# An antibody against the basic face of ribosomal protein uS9

A lone aspartate sits between lysines in a loop near the N terminus of uS9, a small ribosomal subunit protein, here from Planctomycetota. Beside that loop lie strands rich in arginine, and together they formed the site for an antibody Fv. None of these antibodies was made or tested, and all structures and binding effects are predictions.

Target: MVAVKKDKINGDALGTGRRKSSIARVRVRAGSGKVTINRKPLEAYFVNDQDREAIVQTLESCSVREAVDVLVRVHGGGTTGQAGAVRMGLARALVSFNEEHFHTLRDGDFLTRDSRMKERKKPGLRGARRGVQFSKR

Starting antibody: VH: EVQLVESGGGLVKPGGSLKLSCTASGFTFSDYAMSWVRQTPEKRLEWVAFISSDGGDKYYPDTVKGRFTISRDNAENTLYLQMSSLKSEDTAIYYCARAHYEDEAYWGLGTTLTVSS VL: DIQMTQSPSSLSASLGGRVTITCKASQDVGEEVAWYQHKPGKGPRLLIHYADDLMPGIPSRFSGSGSGRDYSFSISNLEPEDVATYYCLQNDDTVSFGAGTKLELK

Co-folded model of the target and the binder:
């Protein structure tokens, strides 16, 4: 279960994410869709479209892209690892912001470090590796 | 320039009530969450209340929950702390604080409450 | 309640010297630690947030570090204006302050 954390001095919902050697501390507050990474706009920090989209998709999955502002401090690793850490931290912060987001984010695999298991189960095939019941989808 | 000015402190008997005010200027008050923090005579700092920018969320530690109420009037740029059932342990200097992550934090100079028989 | 155990309670150091103050949290606070300077007759002043992130306008001779439960704050090249009481604070979901460290110059 994802712990709900809030900063009672500043009023932000909190989430921490890790990916490889990257660590992201994410804050979410009511707002207008502003996303700031290490004091820079999202588009200035994550220039790669896939890295940016990881963050945008997380916000859109909860239908809050234009309803919250996001502040991130991230360090370590390369930009793709950092984007993954931010995605995880943002998902956790969104649960802290409104617990109703939990099911949407869990079902979309935003709350795990490794989403490779999801892809392996998608084809309905069970291939060379055991490890899965053939899924219930 | 950002200014926060607390007022309304004084001497109150145990069981009494008092309302503190904090007038803000030099910034858009309605954009910021606000807090009350107190310094005890032993020089310890204790958080006592938080209110969100629109007033929709309020939080208190257990030591004051049920006795203190934070509120704000965004049209008058004023933060309030209504205190009731006061105890000698509530004796402190009360600070109004605007803390905004990654921006400058501002605190007022404080107003003193003394709770004594 | 998360307790912040701050050490030492007081210290004396020479101008130009270096001091270090520590805070130990009773549980992991995820680097949600701040350091405040408080002088008599003034409101507290935020120096560092997020354990090691210096606030705008604060001289670089102030620094912070730490993770998990263990946090440190240092002042190098001590100046007369650094005479104050220093407090750590954690704000990981709750808010609690250390007991403070009174700094004096020899």
């Amino acid at each position: 279960m994802v712990a709900v954390k809030k900063d009672k001095i500043n009023g932000d919902a909190l989430g921490t994410g890790r990916r490889k050697s990257s660590i992201a501390r994410v804050r979410v507050r009511a707002g207008s869709g502003k996303v700031t990474i290490n004091r820079k706009p999202l588009e200035a920090y994550f220039v790669n479209d896939q890295d940016r989209e990881a963050i945008v998709q997380t916000l859109e999955s909860c239908s809050v892209r234009e309803a919250v502002d996001v502040l991130v401090r991230v360090h370590g690793g390369g930009t793709t690892g950092q984007a993954g850490a931010v995605r995880m931290g943002l998902a956790r912060a969104l649960v802290s912001f409104n617990e109703e987001h939990f099911h949407t984010l869990r079902d979309g695999d935003f709350l795990t470090r490794d989403s490779r298991m999801k892809e392996r189960k998608k084809p309905g095939l069970r291939g060379a590796r055991r490890g899965v019941q053939f899924s219930k989808r | 320039e950002v200014q926060l000015v607390e007022s309304g402190g004084g001497l109150v008997k145990p069981g009494g009530s008092l309302k503190l005010s904090c007038t803000a200027s030099g910034f858009t008050f309605s954009d910021y969450a606000m807090s009350w923090v107190r310094q005890t005579p032993e020089k310890r700092l204790e958080w006592v209340a938080f209110i969100s920018s629109d007033g929709g969320d309020k939080y208190y530690p257990d030591t004051v929950k049920g006795r203190f109420t934070i509120s704000r009037d965004n049209a008058e740029n004023t933060l309030y702390l209504q205190m009731s059932s006061l105890k000698s342990e509530d004796t402190a200097i009360y600070y109004c604080a605007r803390a905004h992550y990654e921006d400058e934090a501002y605190w007022g100079l404080g107003t003193t409450l003394t709770v004594s028989s | 309640d998360i307790q912040m155990t701050q050490s030492p309670s007081s210290l004396s150091a020479s101008l130009g010297g270096r001091v270090t103050i520590t805070c130990k949290a009773s549980q992991d606070v995820g680097e949600e630690v701040a350091w405040y300077q408080h002088k008599p007759g003034k409101g507290p002043r935020l120096l560092i947030h997020y354990a090691d992130d210096l606030m705008p306008g604060i001289p670089s001779r102030f620094s912070g570090s730490g993770s998990g439960r263990d946090y440190s704050f240092s002042i190098s090249n001590l100046e007369p204006e650094d005479v104050a009481t220093y407090y750590c604070l954690q704000n990981d979901d709750t808010v609690s302050f250390g007991a403070g460290t009174k700094l004096e110059l020899k």

Residues are numbered sequentially along each chain.

## The light chain around target D7

The first trial made light-chain G30A+E32Q+N91H. G30 had hydrogen-bonded through its backbone to target R25, E32 had paired with target R27 while lying near the like-charged D7, and N91 had hydrogen-bonded to D7. Predicted affinity rose, and all three replacements were kept. A30 added packing against R25, Q32 hydrogen-bonded to R27, and H91 bonded to both D7 and R27. Relief of charge repulsion probably helped, though the shares cannot be separated.

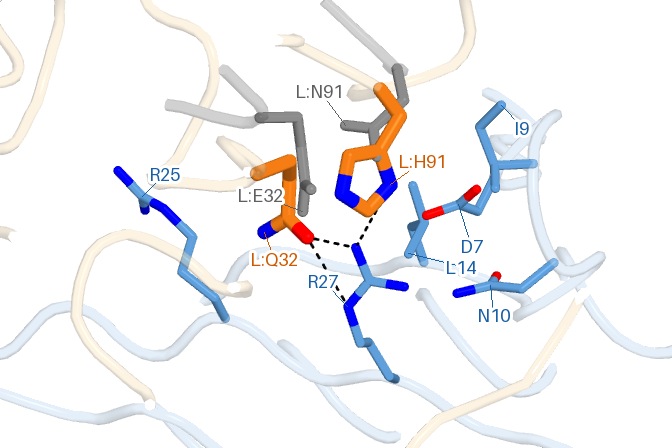
Light-chain N91H and E32Q near target D7, R25 and R27, with old side chains gray, new ones orange and target residues blue. These views use one predicted model apiece and draw its polar contacts as dashes; the discussion ignores those that don't recur across predictions.

Light-chain H91Y+T94P came next, altering that bridging histidine and a threonine with no steady contact. The design ranked far worse than the best design so far. It had no reliable pose, so crowding by tyrosine or backbone strain from proline can only be guessed at.

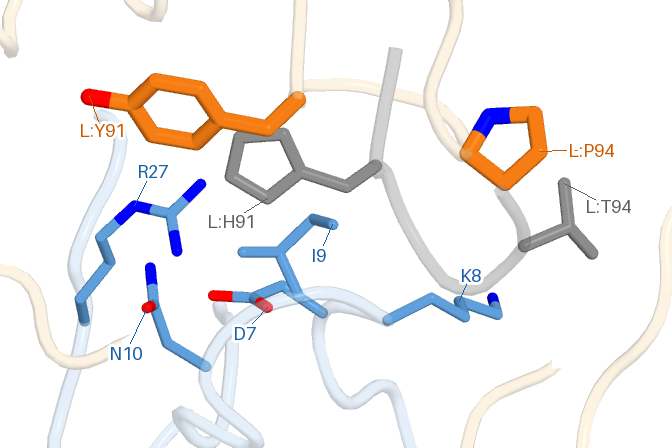
Light-chain H91Y and T94P near target D7, K8 and R27.

## The surroundings of target K8

Heavy-chain Y59F was tried with light-chain A30L+T94V. Y59 had rested against target K8 and A30 against R25, while T94 had no lasting partner. The ranking was essentially unchanged, and the replacements were dropped. F59 also reached target K6 and L30 reached I23, but heavy-chain F50 lost I9 and N10, so gains and losses may have cancelled.

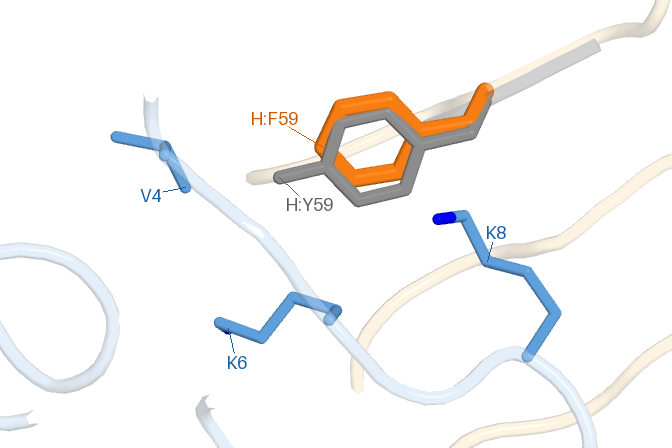
Heavy-chain Y59F near target V4, K6 and K8, with the old binder laid onto the new pose.

Heavy-chain F50W and light-chain Y50F were then combined. The phenylalanine had covered target K8 through G11, and the tyrosine had touched R27 and R73. This pair underperformed in silico. The pose moved, W50 retained only K8, and light-chain F50 held no steady contact. Tryptophan may have been too bulky to follow the loop.

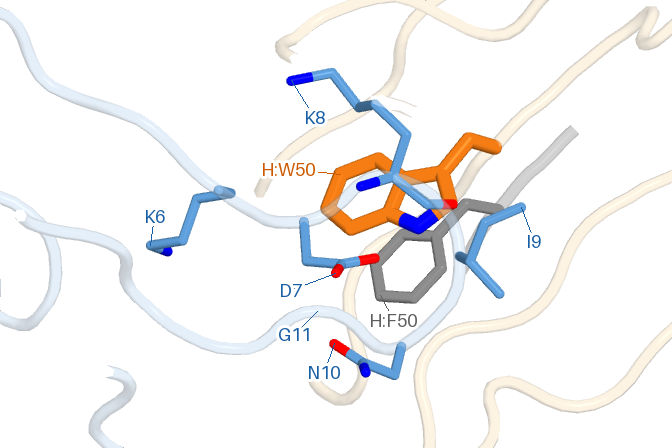
Heavy-chain F50W beside the target loop from K6 to G11.

Another trial joined heavy-chain E104R with light-chain D93E. E104 had no consistent contact, whereas D93 had packed against target K5 and formed a salt bridge and backbone hydrogen bond with K8. The result was superior by the score, and both were carried forward. E93 kept the backbone bond, moved its salt bridge to K5 and reached target L14, plausibly through its extra length. R104 found no steady partner, leaving its role unexplained.

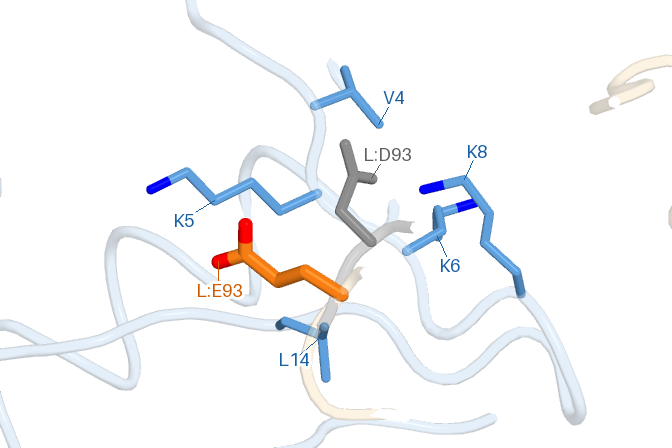
Light-chain D93E near target K5, K8 and L14.

## The arginine-rich strands and the neighboring loop

Heavy-chain Y59W accompanied light-chain D53L+D92E. Y59 had been touching target K6 and K8, while D53 and D92 had formed salt bridges with R39 and R25, respectively. Predicted affinity fell. E92 paired with both R25 and R27, but L53 lost contact, W59 kept only K8, and light-chain H91 stopped packing against D7. Removing an acid from beside an arginine was one likely cost.

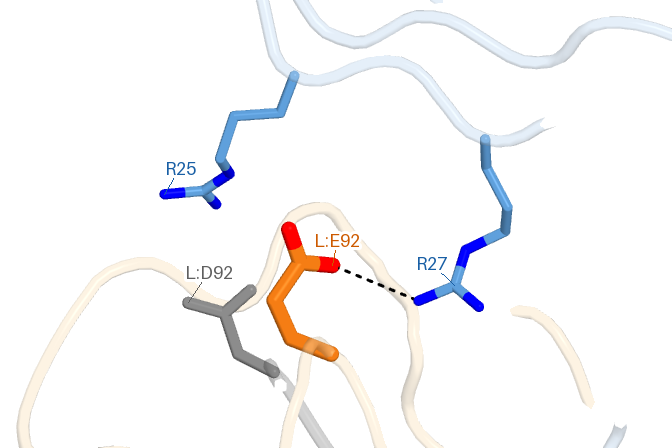
Light-chain D92E with target R25 and R27.

Light-chain Q32Y+H91S changed two partners of target R27. Q32 had hydrogen-bonded to it, and H91 had done so through its backbone while also holding D7 and I9. The combination was computed to be highly unfavorable. No dependable pose emerged, although serine was plausibly too short to stand in for histidine.

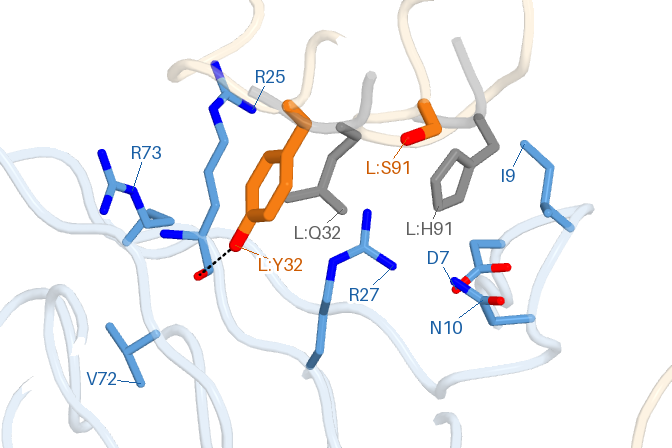
Light-chain H91S and Q32Y near target D7, I9, R25 and R27.

Light-chain A51T+H91S paired the same histidine replacement with a change at an alanine that had no stable contact. This design also ranked far worse. Again the pose was uncertain. The shared serine became the main suspect, though it was never tried alone.

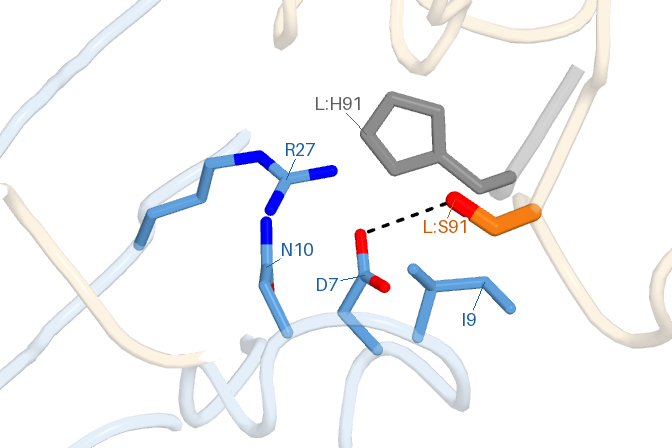
Light-chain H91S near target D7, I9, N10 and R27.

## The heavy-chain loops and target I9 and N10

Heavy-chain F50Y+Y101T was tried with light-chain D92N. F50 had covered target K8, I9 and G11, Y101 had touched N10, R29 and L71, and D92 had paired with R25. The design was inferior by the score. Heavy-chain Y50 lost I9, T101 retained only R29, and N92 had no regular partner. With all three positions giving up contacts, the cost may have been shared.

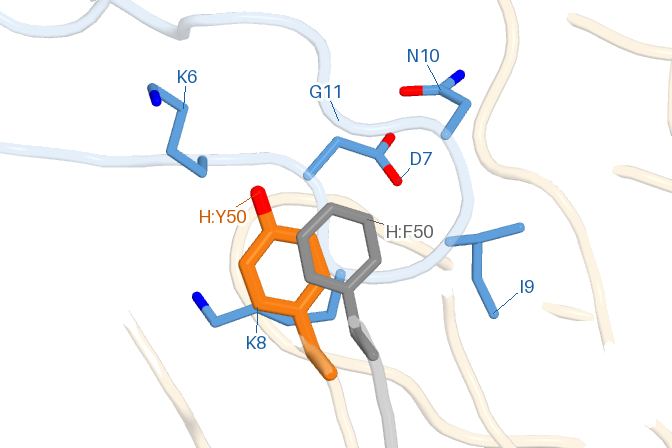
Heavy-chain F50Y near target K8, I9 and G11.

Heavy-chain A99I and light-chain H91R replaced an alanine lying against target N10 and the histidine holding D7, I9 and R27. Predicted affinity fell sharply. Both new side chains packed on I9, and R91 kept the backbone bond to R27 but lost D7 despite its opposite charge. Fit around the aspartate seemed to matter more than charge alone.

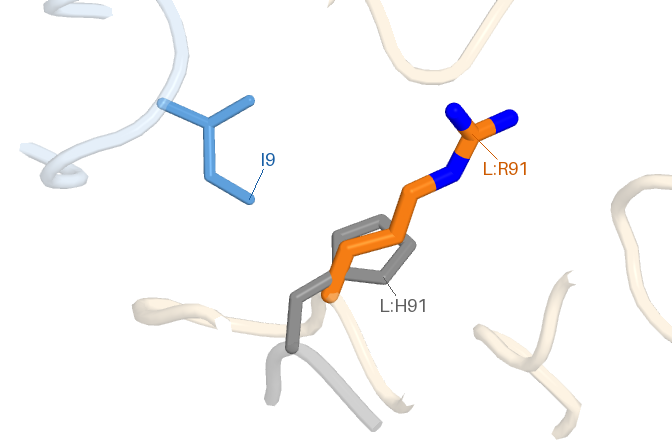
Light-chain H91R beside target I9, with the old binder laid onto the new pose.

Heavy-chain H100Y was combined with light-chain D92Y. H100 had no steady contact at this stage, and D92 still paired with target R25. The pair outperformed the best design so far in silico and was kept. In a shifted pose, Y100 packed on target I9 and N10 and bonded to N10 through its backbone, while Y92 lay against L14 and hydrogen-bonded to T16. Heavy-chain E102 also gained a salt bridge with R27. The added packing and hydrogen bonds apparently outweighed the lost pairing with R25.

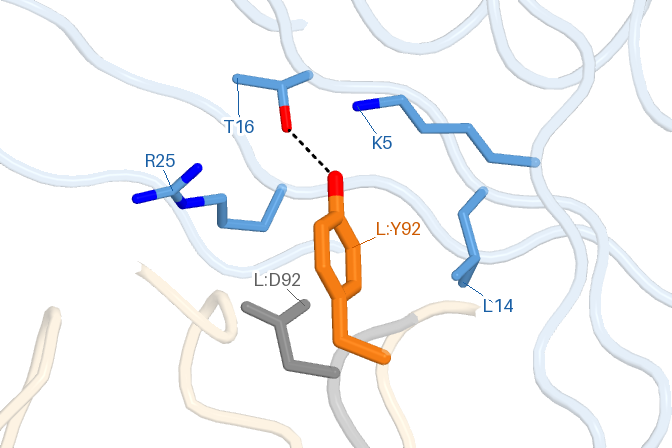
Light-chain D92Y near target K5, L14, T16 and R25.

## The strand at target L14 and T16 and the flanking contacts

Light-chain D52E+Y92F lengthened an acid that had paired with target R39 and R73, and removed the hydroxyl from the tyrosine at L14 and T16. It ranked worse. The pose changed, E52 kept only R39, and F92 moved to R25 and R27. Heavy-chain E102 lost its salt bridges with R27 and R29. The hydroxyl may have anchored the ring, though D52E could also have contributed.

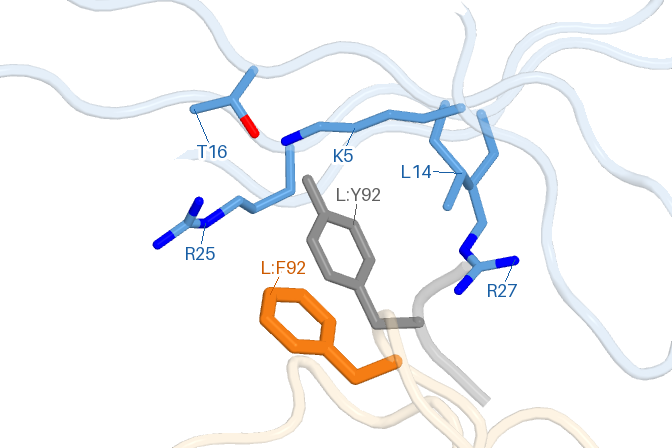
Light-chain Y92F near target L14, T16, R25 and R27.

Heavy-chain F50L+Y59L and light-chain Y50H replaced three aromatics. The first two had flanked target K8, with F50 also covering I9 and G11, and the third had touched R27 and R73. The design underperformed badly in silico. In the altered pose, L50 kept only I9, L59 touched K8 and I9, and H50 moved to R39 and L71. Heavy-chain E102 again lost both salt bridges. Broad rings probably supported these long target side chains better.

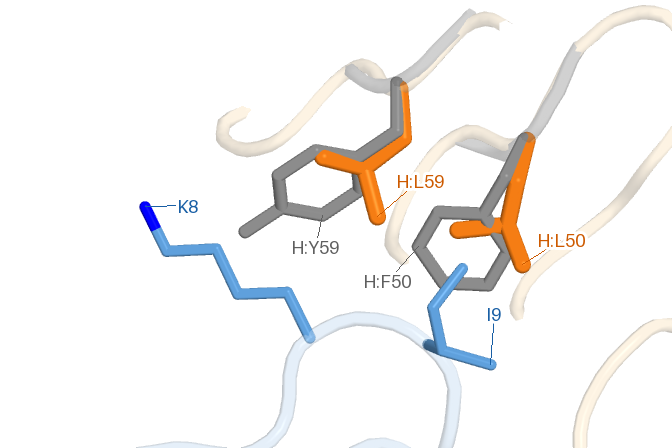
Heavy-chain F50L and Y59L near target K8 and I9, with the old binder laid onto the new pose.

Light-chain A30I+Y92F changed the alanine against target R25 and the tyrosine at L14 and T16. The result was far inferior by the score. I30 still touched R25, but the pose shifted, F92 moved to K5, and heavy-chain Y101 and E102 lost bonds to N10 and R27, respectively. Phenylalanine had again left L14 and T16, supporting an anchoring role for the hydroxyl without isolating it.

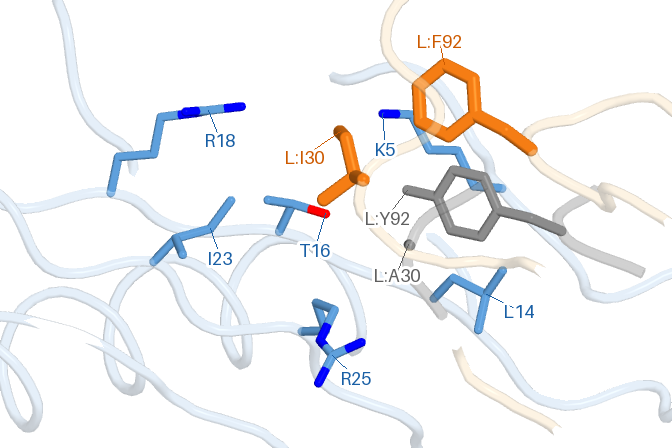
Light-chain Y92F and A30I near target K5, L14, T16 and R25.

## The whole interface

The best design overall carried heavy-chain H100Y+E104R and light-chain G30A+E32Q+N91H+D92Y+D93E. It ranked far better than the start, with a confidently modelled interface.

Final antibody: VH: EVQLVESGGGLVKPGGSLKLSCTASGFTFSDYAMSWVRQTPEKRLEWVAFISSDGGDKYYPDTVKGRFTISRDNAENTLYLQMSSLKSEDTAIYYCARAYYEDRAYWGLGTTLTVSS VL: DIQMTQSPSSLSASLGGRVTITCKASQDVAEQVAWYQHKPGKGPRLLIHYADDLMPGIPSRFSGSGSGRDYSFSISNLEPEDVATYYCLQHYETVSFGAGTKLELK

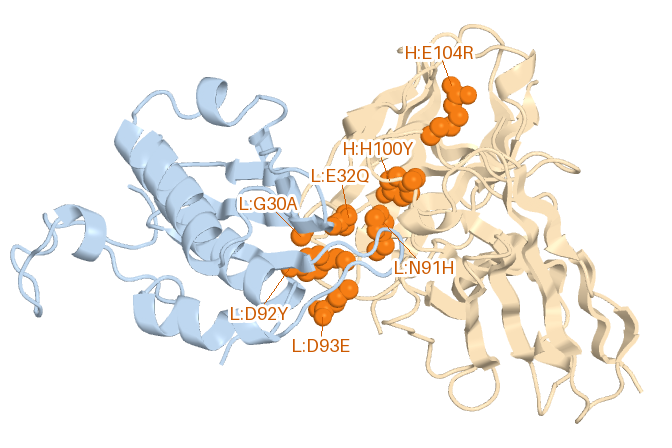
The final complex, with the target pale blue, the antibody pale orange and side chains that differ from the start as orange spheres.

The predictions favored aromatic side chains along the target's K8 to G11 loop, supplied by heavy-chain W47, F50, Y59, Y100 and Y101. They favored histidine at light-chain 91 against target D7 and I9, and tyrosine at light-chain 92, with a ring for L14 and a hydroxyl for T16. Light-chain E93 and V95 completed the hold on the loop.

Around the arginines, the preferred design offered acids: light-chain D28 and E31 for target R25, light-chain D52 and D53 for R39 and R73, and heavy-chain E102 for R27 and R29. Light-chain Y50 added packing against R27 and R73.

The predictions argued against an acid close to target D7, replacing light-chain H91, removing the hydroxyl of light-chain Y92, or changing heavy-chain F50. Since every trial combined replacements, these remain inferred preferences, best supported where related changes gave the same result.